Researcher: The target is a terpene synthase metal-binding domain-containing protein from rosids.

Target sequence: MLQLLHRKELSEICRWWKDLDFQKKLPYARDRVVEDYFWILGVYFEPQYSLGRKILTKVIAMTSIMDDTYDSYATYDELVPYTNAIERWDIKCIDQLPKYMKLNYKALLDVYEEMEQLMAKDGRQYRVEYAKNAMIQVAQSFLMEAKWTLQNYKPSFEEFKANAL

Starting binder sequence: ESEKDREFMEKFDRKMQKAMEEVLRILEEKIDENGDDDDEEILKKLWKMLEMLRLIMIVMAPFARNQ

Co-folded model of the target and the binder:
Amino acid sequence: MLQLLHRKELSEICRWWKDLDFQKKLPYARDRVVEDYFWILGVYFEPQYSLGRKILTKVIAMTSIMDDTYDSYATYDELVPYTNAIERWDIKCIDQLPKYMKLNYKALLDVYEEMEQLMAKDGRQYRVEYAKNAMIQVAQSFLMEAKWTLQNYKPSFEEFKANAL
Amino acid sequence: ESEKDREFMEKFDRKMQKAMEEVLRILEEKIDENGDDDDEEILKKLWKMLEMLRLIMIVMAPFARNQ
Repeated sequence: MLQLLHRKELSEICRWWKDLDFQKKLPYARDRVVEDYFWILGVYFEPQYSLGRKILTKVIAMTSIMDDTYDSYATYDELVPYTNAIERWDIKCIDQLPKYMKLNYKALLDVYEEMEQLMAKDGRQYRVEYAKNAMIQVAQSFLMEAKWTLQNYKPSFEEFKANAL
Repeated sequence: ESEKDREFMEKFDRKMQKAMEEVLRILEEKIDENGDDDDEEILKKLWKMLEMLRLIMIVMAPFARNQ
């Protein structure tokens, strides 16, 4: 019974990932969706977490793409408007982004829109605002790290710590 | 109901941040004892893992039952 639920969840997540087609459209992005799902399943295995497991897998997948974008692929000049778009959390910002960033930005917003729709059924939709703010903070931290790398600046651990929280 | 959810999320996030800060304080003490540069890089990686854990728990909080 529980294994059938988990297999269905994974199938839906893999279809979502395949439909985004990031392997072709974002060649720098690693495909870790299956690994992410199983890691999450090890922590949240019960049936009541079914929707949460699917959303969280998608959020972690988007965070991994963001990490690769900030860390390895994008120029700092591209990352500034990308971070500003994440801070604004508005699909209309997509027009100011490079084509490859439009894809992951839209996908990120769509995951949180799905979360909002699910939480509205339980009257918990503003908990999603807390989750958006946490993601914004992650993006801002990534931008500062990218700035330090561009400048060949080695932050003290205290500076690194202050940036991450 | 929305006020209860706000209070829940604020308390939950505050508890997480305090726990992360305590883990960090302990890790900082280990670095100071040894003074190894490799230890600092390990500590930075561990801190980023704690940041990811906070994100995970915040995302899952909407799906958790209020306890």

Modeller: All the structures and effects on binding discussed here are computed, not measured, and could be wrong.

Researcher: I'm planning to introduce M9F and K44R. M9, on the binder's first helix, touches the target's R127 and Y130; K44, on the second helix, lies against the target's F157 and F160. What happens to binding?

Modeller: Binding is predicted to decrease. The model doesn't settle on a placement for this variant, so there are no new contacts to read. Both substitutions are fairly conservative, one keeping a greasy side chain and the other a positive charge, and the old contacts don't explain the loss. The baseline stays as it is.

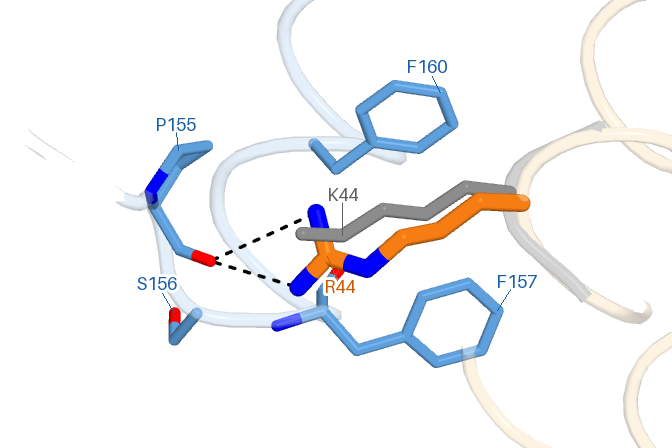
The K44R substitution, with the old side chain in gray, the new one in orange and the target's P155, S156, F157 and F160 in blue. Dashes in these pictures mark polar contacts in a single prediction; some don't hold up in repeat predictions, and the text doesn't count them.

Researcher: Does K44R with L55I render the binder less effective at binding the target? K44 still lies against F157 and F160, while L55, on the second helix, touches the target's A134 and M135.

Modeller: Yes, less effective, by prediction. Again the variant has no trustworthy placement. Isoleucine is as greasy as leucine but branches differently, so it may fill the space beside A134 and M135 less well. K44R could equally be responsible, and the baseline is kept.

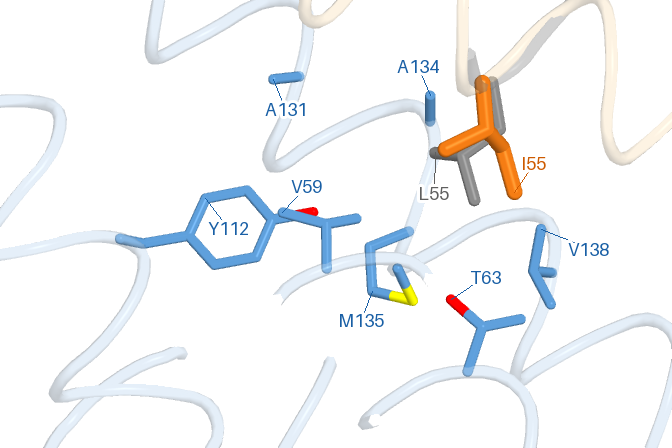
The L55I substitution, with the target's V59, T63, Y112, A131, A134, M135 and V138.

Researcher: Say whether S2E with L43A raises binding. S2, near the start of the first helix, touches the target's Y126, and L43, on the second, touches F157.

Modeller: It doesn't; predicted binding goes down. No reliable new contacts can be described. Alanine is much smaller than leucine, so it probably covers less of F157's ring, but S2E changes at the same time and the two effects can't be separated. The baseline is unchanged.

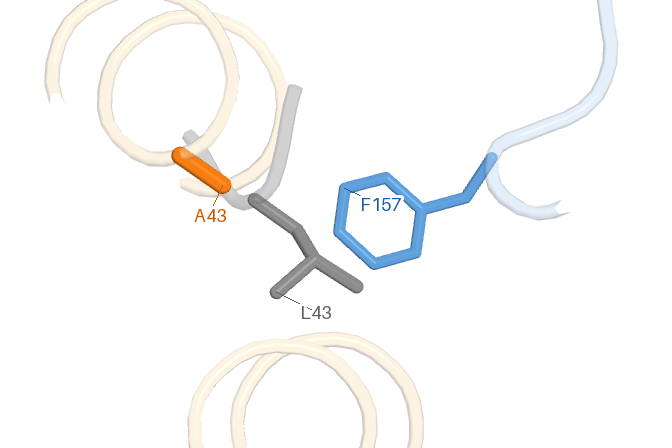
The L43A substitution, with the target's F157.

Researcher: Would the R6Y, L24D variant outcompete the baseline for the target? Both residues are on the first helix: R6 touches the target's Y126, and L24 touches F157 and K161.

Modeller: No, plausibly it would lose, and the predicted drop is large. The model offers no dependable pose. A likely contributor is D24, which swaps a greasy side chain beside F157 for a short, charged one. R6Y may contribute too. The baseline stands.

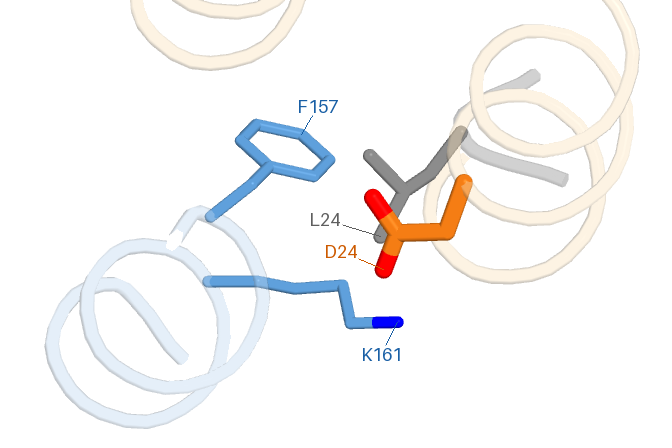
The L24D substitution, with the variant laid onto the earlier design's pose beside the target's F157 and K161.

Researcher: I'm planning to introduce E3G and E40D. E3, on the first helix, has no steady contact with the target; E40, on the second, touches F157. What happens to binding?

Modeller: Predicted binding stays put. G3 makes no steady contact either, and the shorter D40 only grazes F157. Nearby, the side chain of K44 gains a hydrogen bond to the backbone of the target's P155, while W47 loses L165. These small shifts may offset one another. The substitutions are not carried forward.

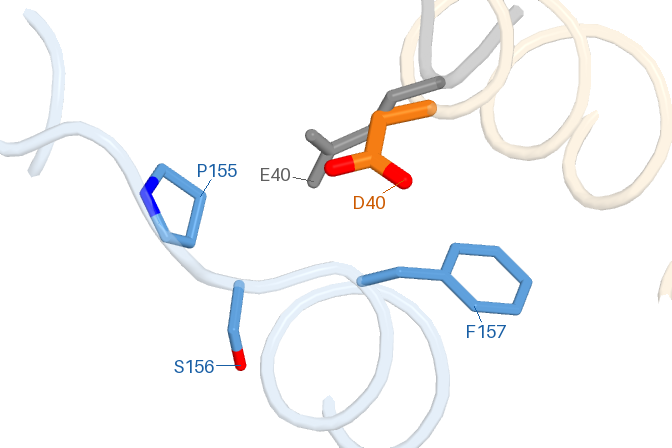
The E40D substitution, with the target's P155, S156 and F157.

Researcher: Does L24F with A64V render the binder less effective at binding the target? L24 touches F157 and K161, and A64, late in the second helix, makes a backbone hydrogen bond to the target's R124.

Modeller: No, more effective, with a large predicted gain. F24 keeps F157 and K161. V64 now touches the target's Y49, and its backbone hydrogen-bonds to both R124 and R127. D5 loses its contact with Y126. The added greasy surface at both positions probably helps, though neither can be credited alone. This variant becomes the baseline, carrying F24 and V64.

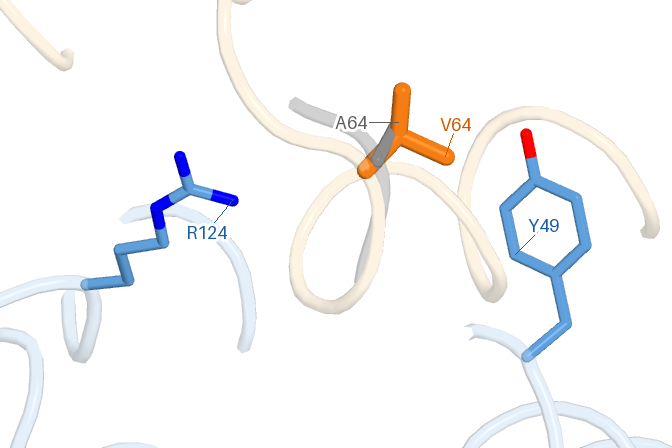
The A64V substitution, with the target's Y49 and R124.

Researcher: Say whether R6G with E51I raises binding. R6 touches Y126; E51, on the second helix, touches the target's A164.

Modeller: It doesn't; it is predicted to lower it. I51 reaches the target's V138 and F142, and F24 gains F160, A164 and L165. But G6, with no side chain, barely reaches Y126 and Y130, D13 loses its hydrogen bond and contact with Y130, and K44 loses F157. The new greasy contacts apparently don't compensate for what is lost. The baseline remains.

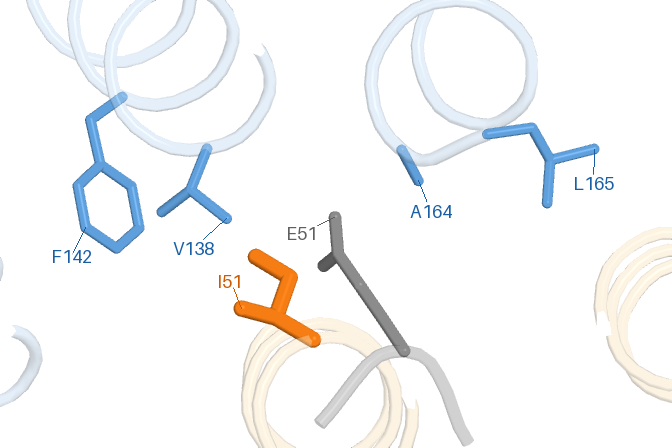
The E51I substitution, with the target's V138, F142, A164 and L165.

Researcher: Would the D5N, E10R variant outcompete the baseline for the target? D5, on the first helix, touches R127 and forms a salt bridge with it; E10, one turn or so further along, grazes Y126 and Y130.

Modeller: No, plausibly it would lose, by a wide predicted margin. N5 hydrogen-bonds to R127 and to the backbone of the target's G123, and touches Y126 and R127. R10 only grazes Y130. M9 loses Y126, and D13 loses its hydrogen bond to Y130. Both substitutions remove negative charge near a positively charged part of the target, which is a plausible cause. The baseline is kept.

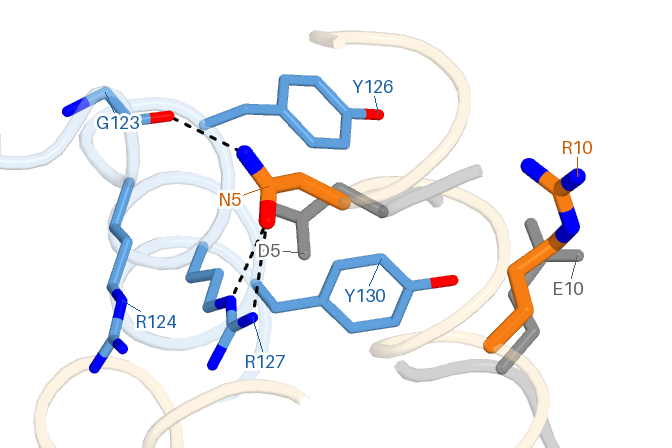
The D5N and E10R substitutions, with the target's G123, R124, Y126, R127 and Y130.

Researcher: I'm planning to introduce R54E and A61P, both on the second helix. R54 grazes the target's Q137 and L165, and A61 makes a backbone hydrogen bond to R127. What happens to binding?

Modeller: Binding is predicted to decrease sharply. The model has no clear placement for the variant. Proline restricts the backbone and often disturbs a helix, so P61 may upset this end of the binder, but R54E also reverses a charge and can't be ruled out. The baseline is unchanged.

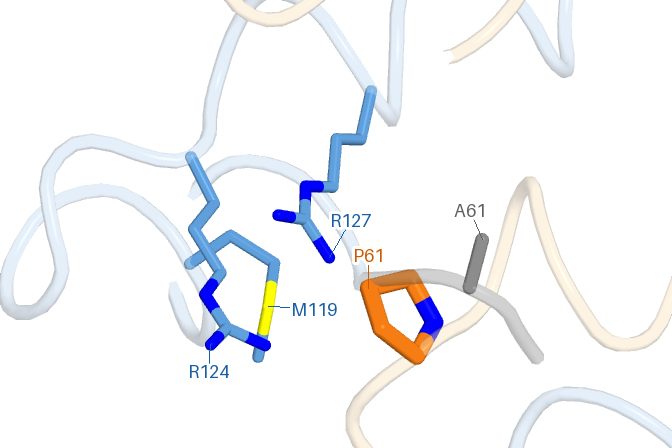
The A61P substitution, with the variant laid onto the earlier design's pose beside the target's M119, R124 and R127.

Researcher: Does D5N with E51I render the binder less effective at binding the target? D5 has its contact and salt bridge with R127, and E51 touches A164.

Modeller: Yes, less effective, on the prediction. N5 still touches and hydrogen-bonds to R127, but it is neutral, so the salt bridge is gone. I51 again reaches V138 and F142, and F24 gains F160, A164 and L165. Meanwhile M9 loses Y126, and K44 loses F157 and F160. The lost charge pairing may outweigh the greasy gains. The baseline stands.

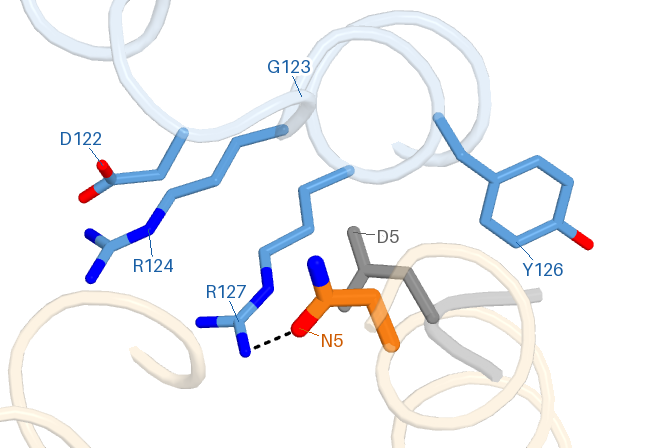
The D5N substitution, with the target's D122, G123, R124, Y126 and R127.

Researcher: Say whether K44N with M60H raises binding. K44 touches F157 and F160; M60, on the second helix, touches the target's Y44, Y49, G52 and L56.

Modeller: It doesn't; the prediction lowers it by a lot. No new contacts can be read with confidence. Histidine is more polar than methionine and may suit this largely greasy spot poorly, while K44N shortens a side chain and removes its charge. The shares of blame are unknown. The baseline stays.

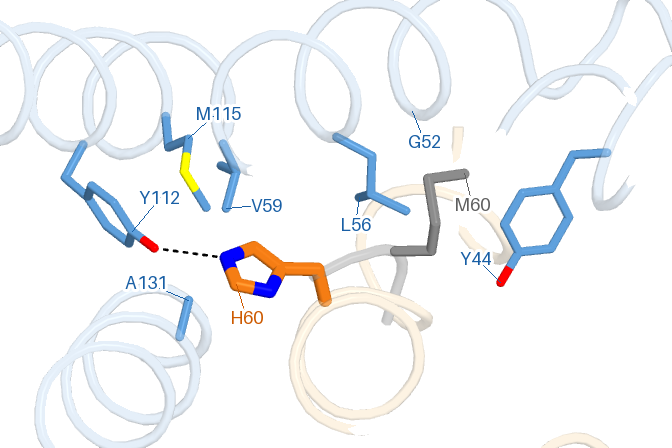
The M60H substitution, with the target's Y44, G52, L56, V59, Y112, M115 and A131.

Researcher: Would the F8M, R54H variant outcompete the baseline for the target? F8, on the first helix, touches R127, and R54 grazes Q137 and L165.

Modeller: No, plausibly it would lose, again with a large predicted drop. The variant's pose is too uncertain to interpret. The old contacts are modest at both positions and don't account for so large a loss. The baseline remains.

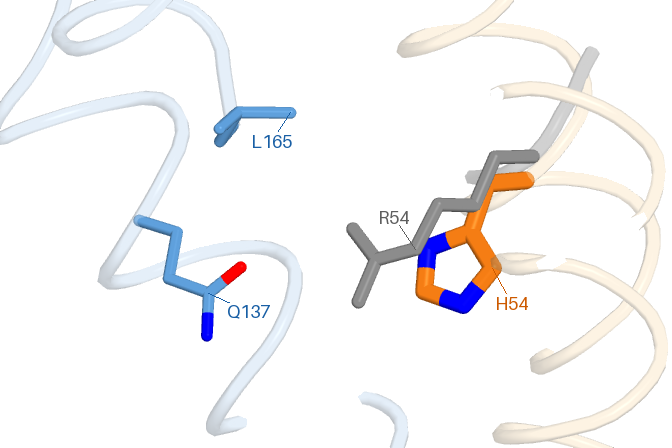
The R54H substitution, with the target's Q137 and L165.

Researcher: I'm planning to introduce S2E and M9F, both on the first helix. In the baseline S2 has no steady contact, and M9 touches Y126, R127 and Y130. What happens to binding?

Modeller: Binding is predicted to increase. E2 touches Y126, and F9 keeps R127 and Y130. D5 gains a contact and a hydrogen bond with Y126, and R6 forms a salt bridge with the target's E129. In exchange, D5 and F8 lose their packing against R127, and D13 loses its hydrogen bond to Y130. An aromatic ring plausibly suits the surface formed by R127 and Y130. Each substitution appeared earlier in a losing pair, so the gain belongs to this combination. E2 and F9 join the baseline.

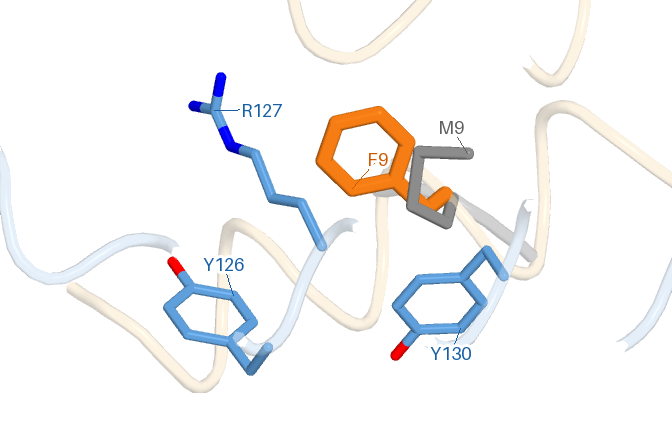
The M9F substitution, with the target's Y126, R127 and Y130.

Researcher: Does E2Q with E51D render the binder less effective at binding the target? E2 touches Y126, and E51 touches A164.

Modeller: Yes, less effective, the model predicts. Q2 still touches Y126, D51 touches A164 and L165, and I56 gains the target's W39. However, R6 loses Y126 and E10 loses Y130. Q2 gives up a negative charge, which may matter near R127, but the contacts don't settle it. The baseline is kept.

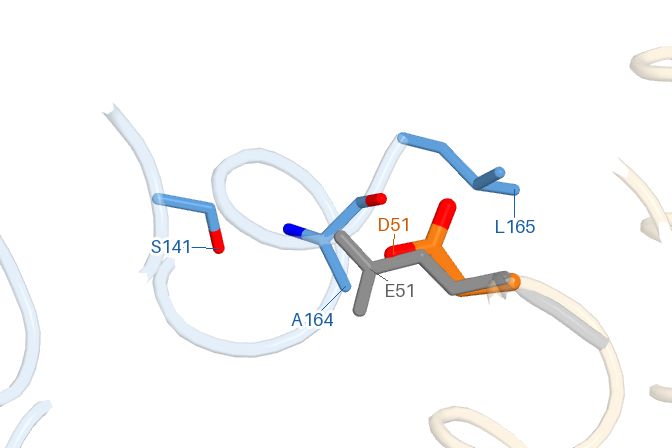
The E51D substitution, with the target's S141, A164 and L165.

Researcher: Say whether L43Y with L55T raises binding. L43 touches F157; L55 touches the target's T63, A134 and M135.

Modeller: It doesn't; predicted binding falls steeply. The model gives no firm pose. Threonine is smaller and more polar than leucine, so it probably fills the pocket around L55 less well, though L43Y may share the blame. The baseline is unchanged.

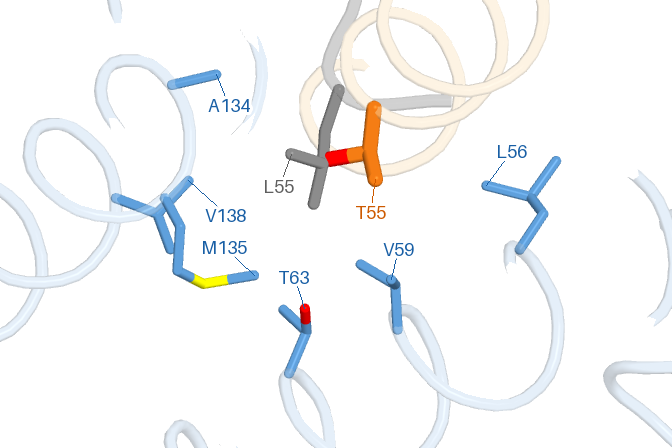
The L55T substitution, with the target's L56, V59, T63, A134, M135 and V138.

Researcher: Would the E2I, I58E variant outcompete the baseline for the target? E2 touches Y126, and I58, on the second helix, touches A134.

Modeller: No, plausibly it would lose, and badly, according to the prediction. E58 gains a salt bridge with R127 and touches Y130, A131 and A134, but I2 has no steady contact. D5 loses Y126, R6 loses its salt bridge with E129, and F9 loses Y130. L55 gains V59 and P62 a backbone hydrogen bond to R124, while R65 comes close to R124, like charge to like. A charged side chain beside the alanines may cost more than its salt bridge returns. The baseline stands.

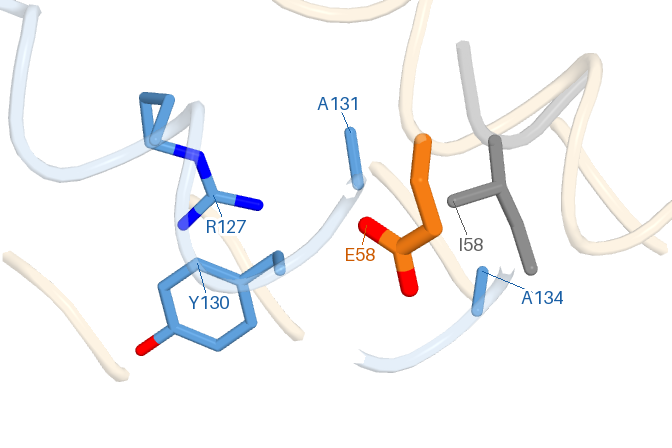
The I58E substitution, with the target's R127, Y130, A131 and A134.

Researcher: I'm planning to introduce W47K and E51Q, both on the second helix. W47 touches F160, K161, A164 and L165, and its side chain hydrogen-bonds to K161's backbone; E51 touches A164. What happens to binding?

Modeller: Binding is predicted to increase. K47 forms a salt bridge with the target's E145, hydrogen-bonds to S141, and touches F160 and A164. Q51 hydrogen-bonds to S141 and to A164's backbone. F24 gains F160 and A164, and E21 gains L165. K48 loses its salt bridge with E145 and its contact with F160, and K44 loses F157. Polar side chains plausibly suit S141 and E145 better here, though the credit is shared. K47 and Q51 join the baseline.

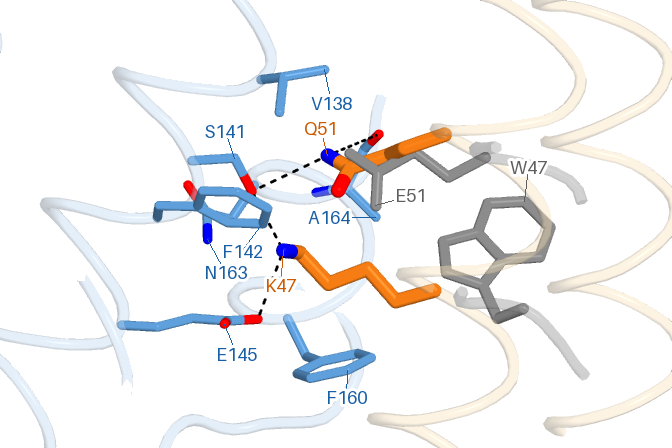
The W47K and E51Q substitutions, with the target's V138, S141, F142, E145, F160, N163 and A164.

Researcher: Does V59I with Q67N render the binder less effective at binding the target? V59, on the second helix, touches the target's L56, V59 and M115; Q67, in the tail, grazes Q48 and Y49.

Modeller: Yes, less effective, with a large predicted loss. I59 keeps L56 and V59 but loses M115, and N67 has no steady contact. L55 loses T63, and F63 loses I55 and M115, while Q17's side chain gains a hydrogen bond to L165's backbone. The bulkier isoleucine may crowd its neighbours, but Q67N isn't excluded. The baseline stays.

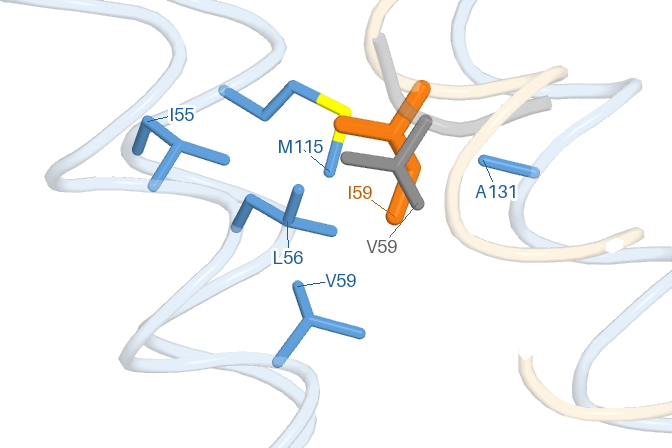
The V59I substitution, with the target's I55, L56, V59, M115 and A131.

Researcher: Which design is best overall?

Modeller: The baseline carrying S2E, M9F, L24F, W47K, E51Q and A64V. Its predicted binding is far stronger than the starting design's.

Final binder sequence: EEEKDREFFEKFDRKMQKAMEEVFRILEEKIDENGDDDDEEILKKLKKMLQMLRLIMIVMAPFVRNQ

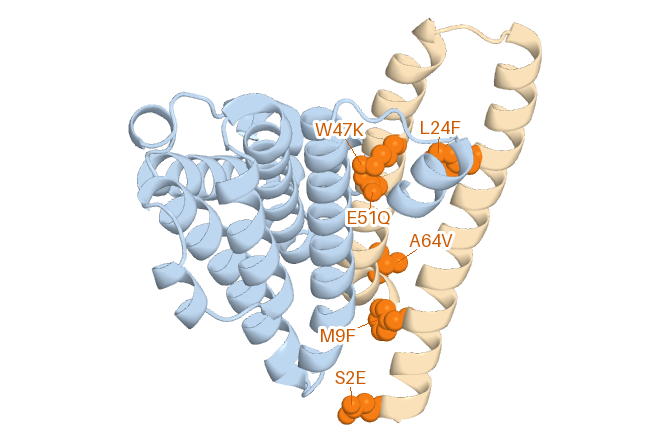
The whole final complex, with the target in pale blue, the binder in pale orange and the side chains that differ from the start as orange spheres.

Researcher: What does this target want from a binder?

Modeller: The predictions favor three kinds of surface, though every variant pairs two substitutions, so no single position is proven.

First, the second helix needs a well-fitted greasy face. L55, I58, V59, M60 and F63 sit among target residues such as L56, V59, M115, A134 and M135. Every variant altering L55, I58, V59 or M60 loses, even with close relatives such as L55I and V59I, so avoid polar replacements and be wary of resizing.

Second, F157 and its neighbours favor a large greasy side chain at position 24: phenylalanine is in a winning pair, aspartate in a losing one. L43 and K44 are also best left alone on this evidence.

Third, charge and polarity should match locally. Near R127, keep D5, since both variants with D5N lose, and keep E2 beside F9. Near S141 and E145, K47 and Q51 are favored; at position 51, isoleucine and aspartate appear only in losing variants, even though isoleucine adds greasy contacts. Avoid proline at position 61, and don't judge a substitution by its new contacts alone: several losing variants gain some.